# A nanobody against a helical face of a YlxR domain protein

This site posed a problem of mixed chemistry. Leucine, isoleucine and valine side chains lay among amides, hydroxyls and charges of both signs, so a binder had to cover nonpolar surface without stranding the polar groups beside it. The target was a YlxR domain-containing protein from an unclassified Candidatus Arthromitus, possibly one domain of the full protein. All structures and binding effects described here were inferred by computation, not observed.

Target sequence: MKAKGILIRKCIGCNERKNKNELIRICRTTSNSVEIDLTYKMEGRGAYICNNNLTCLNDSIKFNKISRALKVEIPSEIVTELQKRIDKF

Starting nanobody: DVQLVESGGGVVQPGGSLRLSCVASGYSSDFFLMGWYRQAPGKEREKVAHILVGGYTDYADSAKGRFTISRDESKNTVYLQMNSLRPEDTAAYYCRAFSSSGDAYYWGQGTLVTVSS

The two are predicted to dock like this:
């Protein structure tokens, strides 16, 4: 089992600290592309959002939290992919 | 409680157009996602399109290039403009919405679309 502090990140939507396995990482890579990082190890600036809460995604979109955290505009296909991964229906 | 009311269905010839509307009502409505599903007789209900807060859209392959989803967030209304209609588009069309304040999905009762000669 990994050490707790290494696995903990803050969701930008709700500001709660959670295990990485409860979060999706969105990464601005060193080439300035924006990707969903399923490995949690991609090089670049990262932001984390709850992987099971559409309200966190809603807040992040409404208040532009992902773009502010990554300092880059988020492609619409990334927003759509986030919705699909979080939506359990 | 949240209620979704669809309108705009009807009978149209192939190649024709229809515009569906869905009005969401209820207290303190914060609708993250609004969209349309359809169900033809004897078939499973399938997604047609949805639109998120901020205007992000997603379409089923069968709808791309022919249908356009839009929303008026000030009126909690979602629209589906359907062009170049085909007989296989014949179905009951259902509005679906996710309310962040309710943390739940809601369904409308449906509106019928018939495409026939």

Numbering runs sequentially along each chain, without an antibody scheme. Each variant was compared with the template, the best design up to that point.

In the starting model, the binder's CDR1 lay against the helix running from target Leu54 to Lys62. CDR2 reached both this helix and another bearing target Ser76 to Lys84, while CDR3 met target Leu54, Thr55, Asn58 and Asp87.

## The CDR2 and CDR3 loops

Changing binder Val53 to Thr made no appreciable difference to predicted binding, and the template stayed. Valine had rested against target Ile61 and Lys62. Threonine, similar in shape but polar, kept Lys62, gave up Ile61 and formed a hydrogen bond with target Asn58. The polar gain may have offset the nonpolar loss.

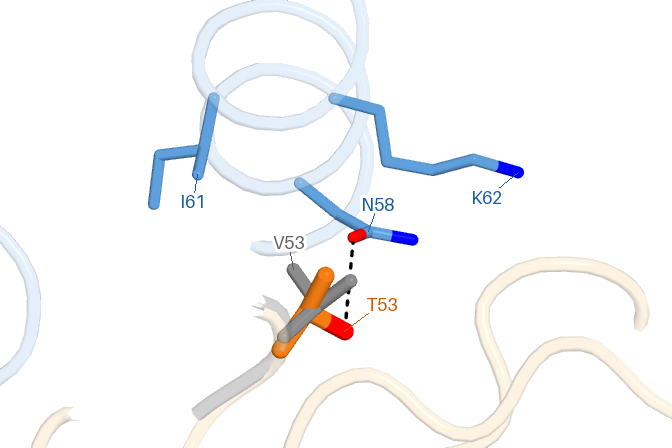
Binder Val53 to Thr beside target Asn58, Ile61 and Lys62, with the old side chain in gray, the new one in orange and target residues in blue. Only one of the repeated predictions is pictured each time, with dashes for its possible hydrogen bonds; the description keeps to bonds found in a majority of the models.

Binder Asp103 to Ala together with Tyr105 to Ser came out far behind in the prediction. Asp103 had only grazed target Thr55, whereas Tyr105 had lain against target Leu54 and Asp87 and hydrogen-bonded to the latter. The variant could not be placed reliably on the target. Losing the ring was the likelier cause, though the pair could not establish that.

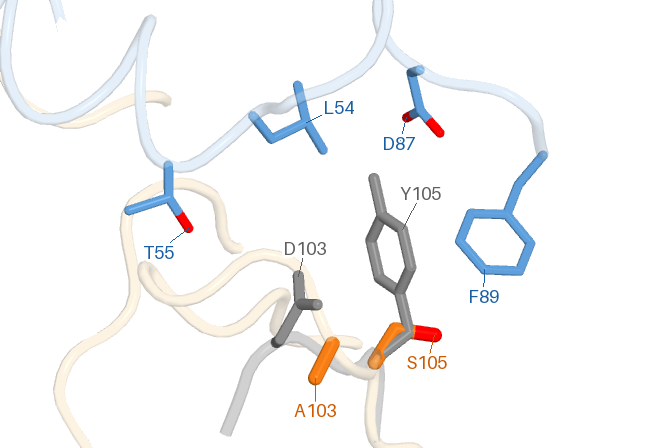
Binder Tyr105 to Ser and Asp103 to Ala, laid onto the earlier design's pose, with target Leu54, Thr55, Asp87 and Phe89.

Binder Asp103 to Arg was predicted to improve binding and was carried into the template. The aspartate had brushed target Thr55, and arginine merely brushed Asn53 as well, so contacts hardly explained the gain. One possibility was that a negative charge was unwelcome at this edge.

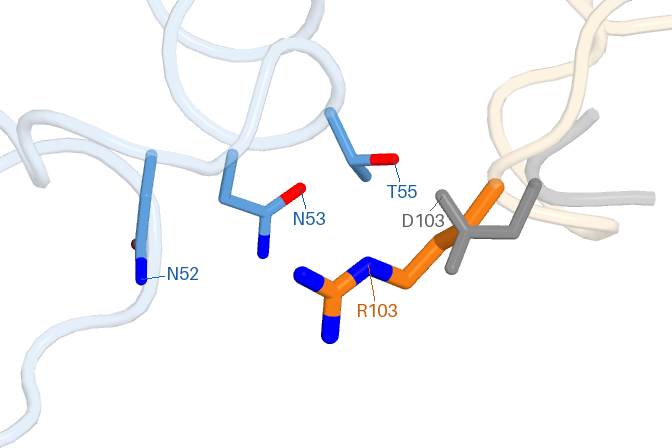
Binder Asp103 to Arg near target Asn52, Asn53 and Thr55.

## CDR1 and the surface around target Leu54

Binder Leu33 to Tyr was computed to be unfavorable and was dropped. Both side chains lay against target Gln83, so the larger ring found no new partner. Elsewhere, binder Lys47 now sat close to target Lys84, and repulsion between these positive charges may have contributed.

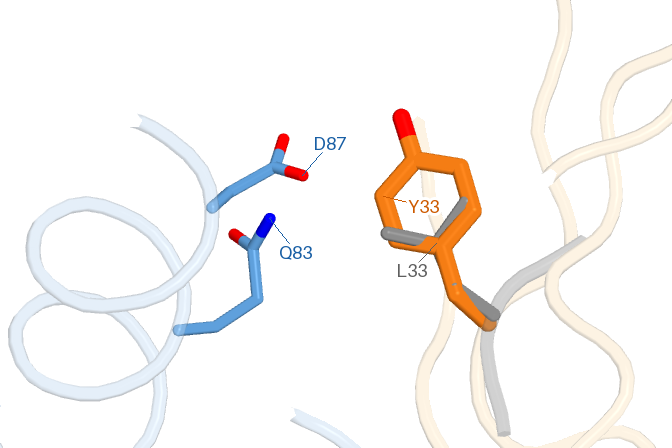
Binder Leu33 to Tyr with target Gln83 and Asp87.

Binder Phe32 to Tyr was expected to hurt binding badly. In the template, this phenyl ring nestled among target Leu54, Leu57, Asn58, Ile61 and Gln83; with tyrosine, no dependable arrangement of the complex emerged. The only addition was a hydroxyl, suggesting a snug, largely nonpolar site with no room or partner for a polar tip.

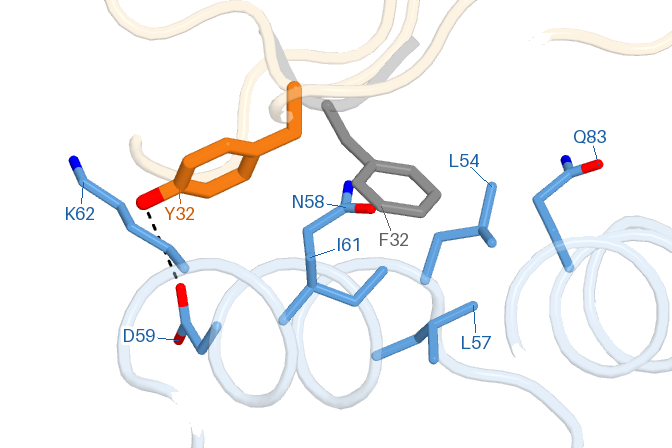
Binder Phe32 to Tyr among target Leu54, Leu57, Asn58, Asp59, Ile61, Lys62 and Gln83.

The variant with binder Phe98 to Trp was inferior by the score. Tryptophan still covered target Leu54, as phenylalanine had, but CDR2 suffered. Binder His50 lost its hydrogen bond to target Gln83, and binder Val53 left target Ile61 and Lys62. Binder Lys47 also approached target Lys84. The larger ring perhaps shifted the whole nanobody, and Phe98 was retained.

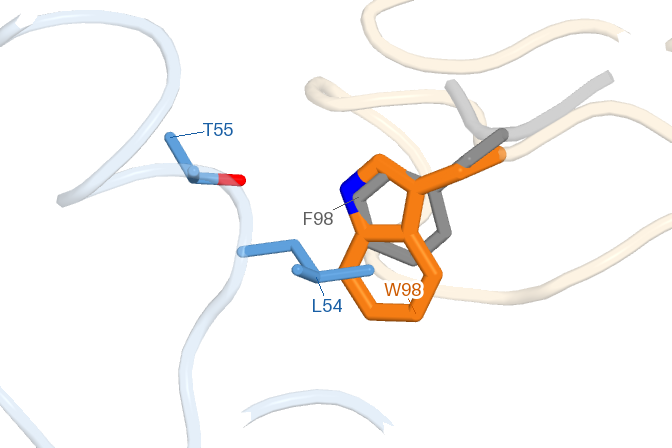
Binder Phe98 to Trp beside target Leu54 and Thr55.

## The rim near target Thr55 and Asp87

Binder Ser28 to Thr combined with Arg103 to Asn came out level with the template and was not adopted. Neither residue at position 28 held a steady contact. Arginine had skimmed target Asn53 and Thr55, while asparagine skimmed only Thr55, and binder Ser100 lost a backbone hydrogen bond to that threonine. Unless the edits offset each other, position 103 did not need a positive charge.

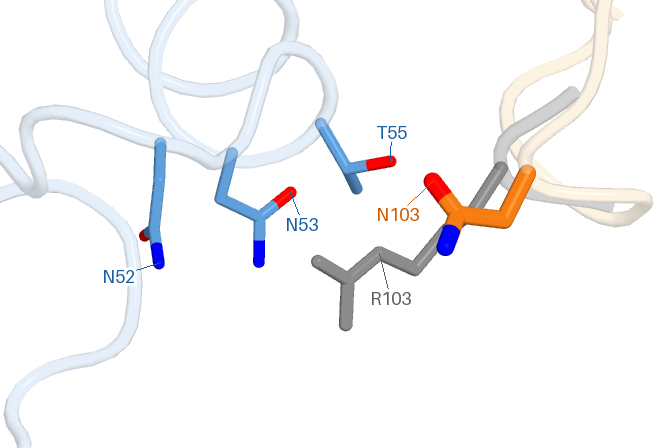
Binder Arg103 to Asn near target Asn52, Asn53 and Thr55.

Binder Tyr105 to Arg was predicted to impair binding severely. Arginine could in principle pair with target Asp87, yet the modelled complex had no trustworthy pose. Tyrosine had offered both a ring against target Leu54 and a hydroxyl for Asp87, and a flexible cation apparently could not replace that combination. This time the edit stood alone, so the loss could be assigned to position 105.

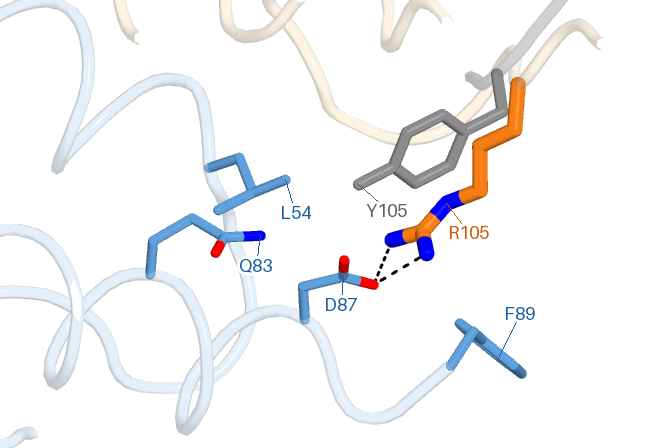
Binder Tyr105 to Arg with target Leu54, Gln83, Asp87 and Phe89.

## The charged patch at target Lys84

Binder Asp58 to Thr was computed to be strongly unfavorable. The aspartate had rested on target Thr80 and made a salt bridge with target Lys84. With threonine, the nanobody's position became uncertain. A small polar side chain was evidently insufficient, which pointed to the negative charge.

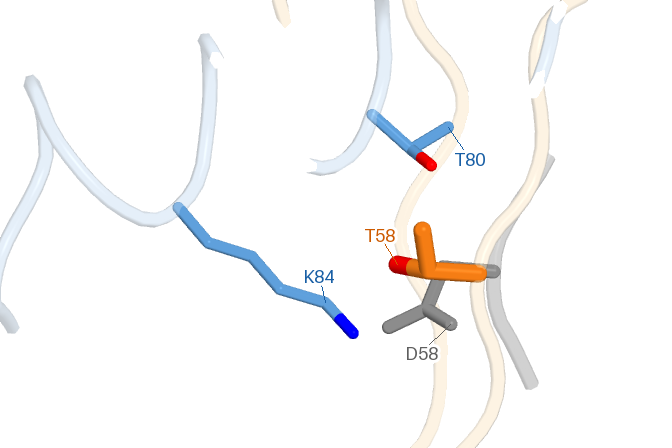
Binder Asp58 to Thr facing target Thr80 and Lys84.

Binder Asp58 to Trp also came out behind in the prediction, though by less. Tryptophan offered ample surface but no charge to answer target Lys84, and again no reliable pose was found. Both replacements were consistent with a need for the salt bridge, so Asp58 stayed. Without poses, the difference between them remained unexplained.

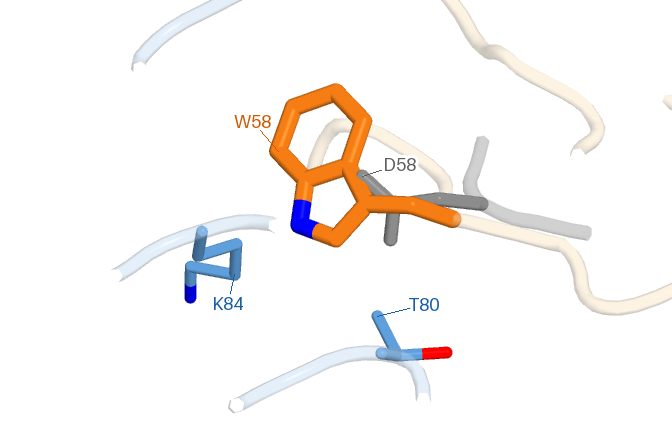
Binder Asp58 to Trp facing target Thr80 and Lys84.

## Target Leu54 and its neighbors

Binder Phe98 to Ile was far inferior by the score. Phenylalanine had covered target Leu54, and the isoleucine variant yielded no convincing complex despite remaining hydrophobic. Taken with the tryptophan result, this suggested that shape mattered, with a flat ring of moderate size fitting better than either a branched chain or a larger ring.

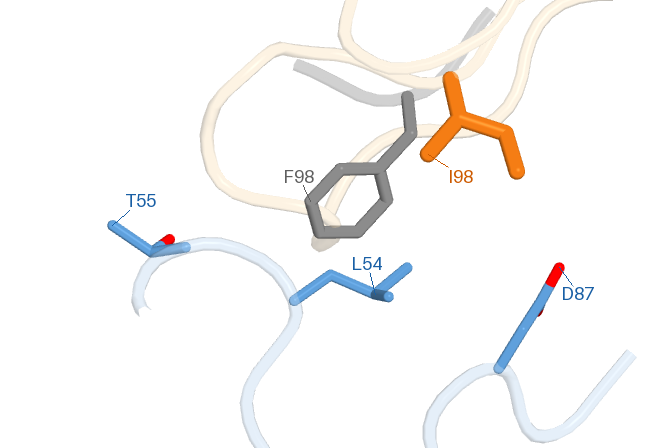
Binder Phe98 to Ile with target Leu54, Thr55 and Asp87.

Binder Phe32 to Asp was expected to hurt greatly. It replaced the ring lying against target Leu54, Leu57 and Ile61 with a short carboxylate, and the binder no longer settled into a credible position. Burying a charge among such side chains is costly. As with tyrosine, the likely fault was polarity in a nonpolar site, here compounded by lost surface.

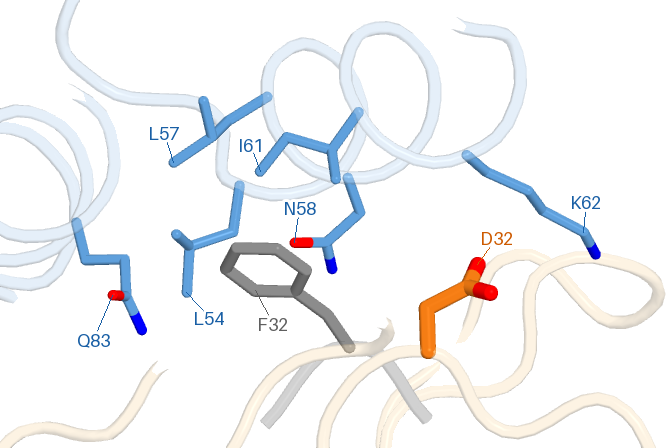
Binder Phe32 to Asp among target Leu54, Leu57, Asn58, Ile61, Lys62 and Gln83.

Binder Arg103 to His left predicted binding essentially unchanged, and arginine was kept. Histidine replaced glancing contacts with target Asn53 and Thr55 by a hydrogen bond to Asn53. An exposed hydrogen bond competes with water and often adds little. The result also fitted the idea that the earlier gain came from removing aspartate.

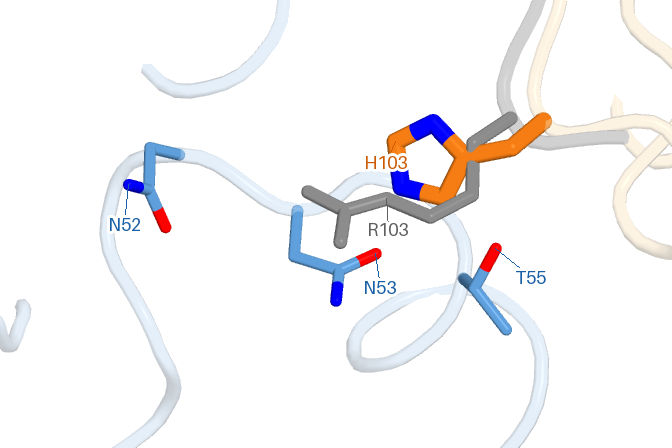
Binder Arg103 to His near target Asn52, Asn53 and Thr55.

## CDR2 and CDR3 along the helices

Binder Val53 to Ile with Ser100 to Ala was expected to help, and both edits entered the template. Isoleucine kept valine's contacts with target Ile61 and Lys62 and also reached Asn58. Alanine preserved the backbone hydrogen bond to target Thr55, but exchanged serine's packing on Thr55 and hydrogen bond to Asn58 for packing on Asn58. Closer nonpolar coverage of the helix may have been the benefit, although neither edit was tested alone.

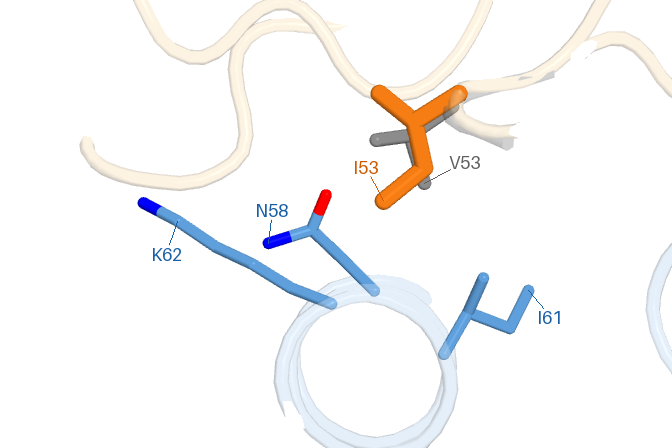
Binder Val53 to Ile beside target Asn58, Ile61 and Lys62.

Binder Gly54 to Leu plus Tyr105 to His was computed to be highly unfavorable. The glycine had made no lasting contact, while the tyrosine had spanned target Leu54 and Asp87. The variant's placement was too uncertain to read new contacts. Histidine may have been too short for that span, but replacing glycine can also strain a loop, so the cause stayed ambiguous.

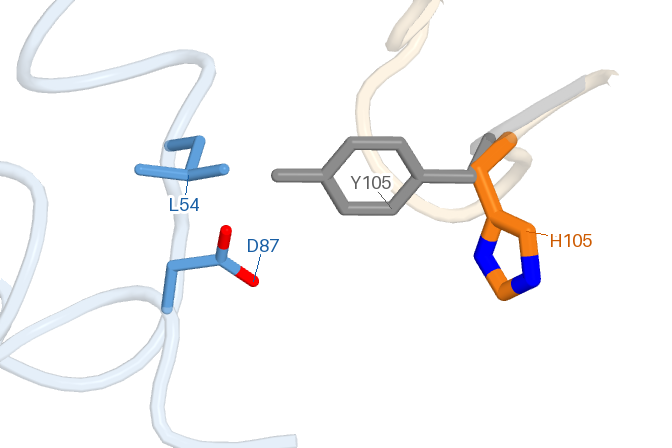
Binder Tyr105 to His, laid onto the earlier design's pose, with target Leu54 and Asp87.

Binder Thr57 to Tyr with Tyr105 to Leu fell far behind in the prediction. Position 57 only grazed target Thr80 before and after, and leucine kept none of Tyr105's contacts. Binder Phe32 lost target Gln83, and binder Ile53 lost target Asn58 and Ile61. Binder Tyr37 and Arg45 met target Phe89, and binder Arg96 formed a salt bridge with target Asp87, but these gains did not compensate. Although the edits were not separated, the outcome matched the other variants lacking Tyr105.

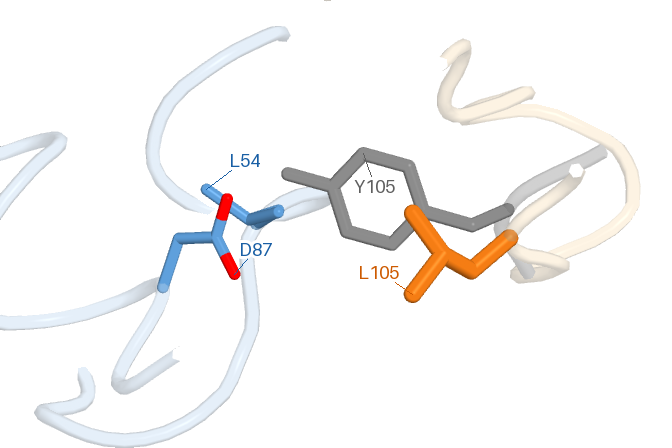
Binder Tyr105 to Leu with target Leu54 and Asp87.

Binder His50 to Thr was superior by the score and became the template. Threonine kept histidine's hydrogen bond to target Gln83 with a smaller side chain. Framework residues Tyr37 and Arg45 of the binder came to rest on target Phe89, and binder Asp58 added packing against target Lys84. Binder Phe32 lost its contact with Gln83, as did Ile53 with Asn58. Reduced bulk may have let the framework settle closer to the target.

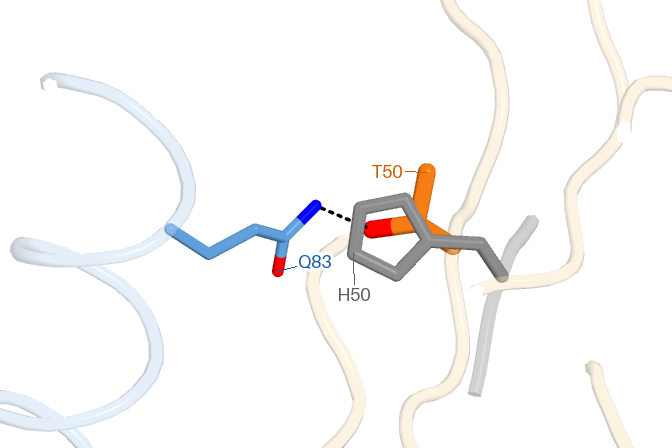
Binder His50 to Thr beside target Gln83.

## What the target asks of a binder

The best design carried His50 to Thr, Val53 to Ile, Ser100 to Ala and Asp103 to Arg. It was far superior to the start in predicted binding, and its modelled interface was moderately confident.

Final nanobody: DVQLVESGGGVVQPGGSLRLSCVASGYSSDFFLMGWYRQAPGKEREKVATILIGGYTDYADSAKGRFTISRDESKNTVYLQMNSLRPEDTAAYYCRAFSASGRAYYWGQGTLVTVSS

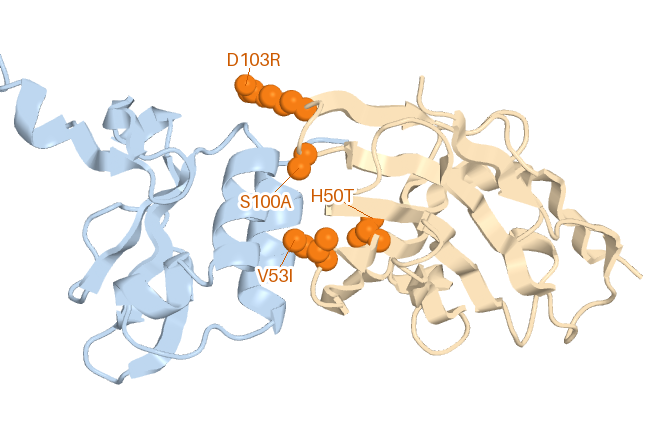
The whole final complex, with the target in pale blue, the binder in pale orange and side chains that differ from the start as orange spheres.

The predictions favored keeping the binder's central side chains: Phe32 against target Leu54, Leu57 and Ile61, Phe98 over target Leu54, Tyr105 between target Leu54 and Asp87, and the carboxylate of Asp58 opposite target Lys84.

Around these, they favored a small hydrogen-bonding residue at binder position 50 and leucine over tyrosine at 33, both facing target Gln83. Ile53 and Ala100 were favored as a pair, and position 103 accepted arginine or histidine in place of aspartate. In the final model, binder Tyr37, Arg45, Arg96 and Trp107 also surrounded target Phe89, and Arg96 paired with target Asp87, though none of these binder residues was edited.

The computed results argued against polar groups at binder position 32, a larger ring or branched chain at 98, an uncharged residue at 58, and giving up the tyrosine at 105.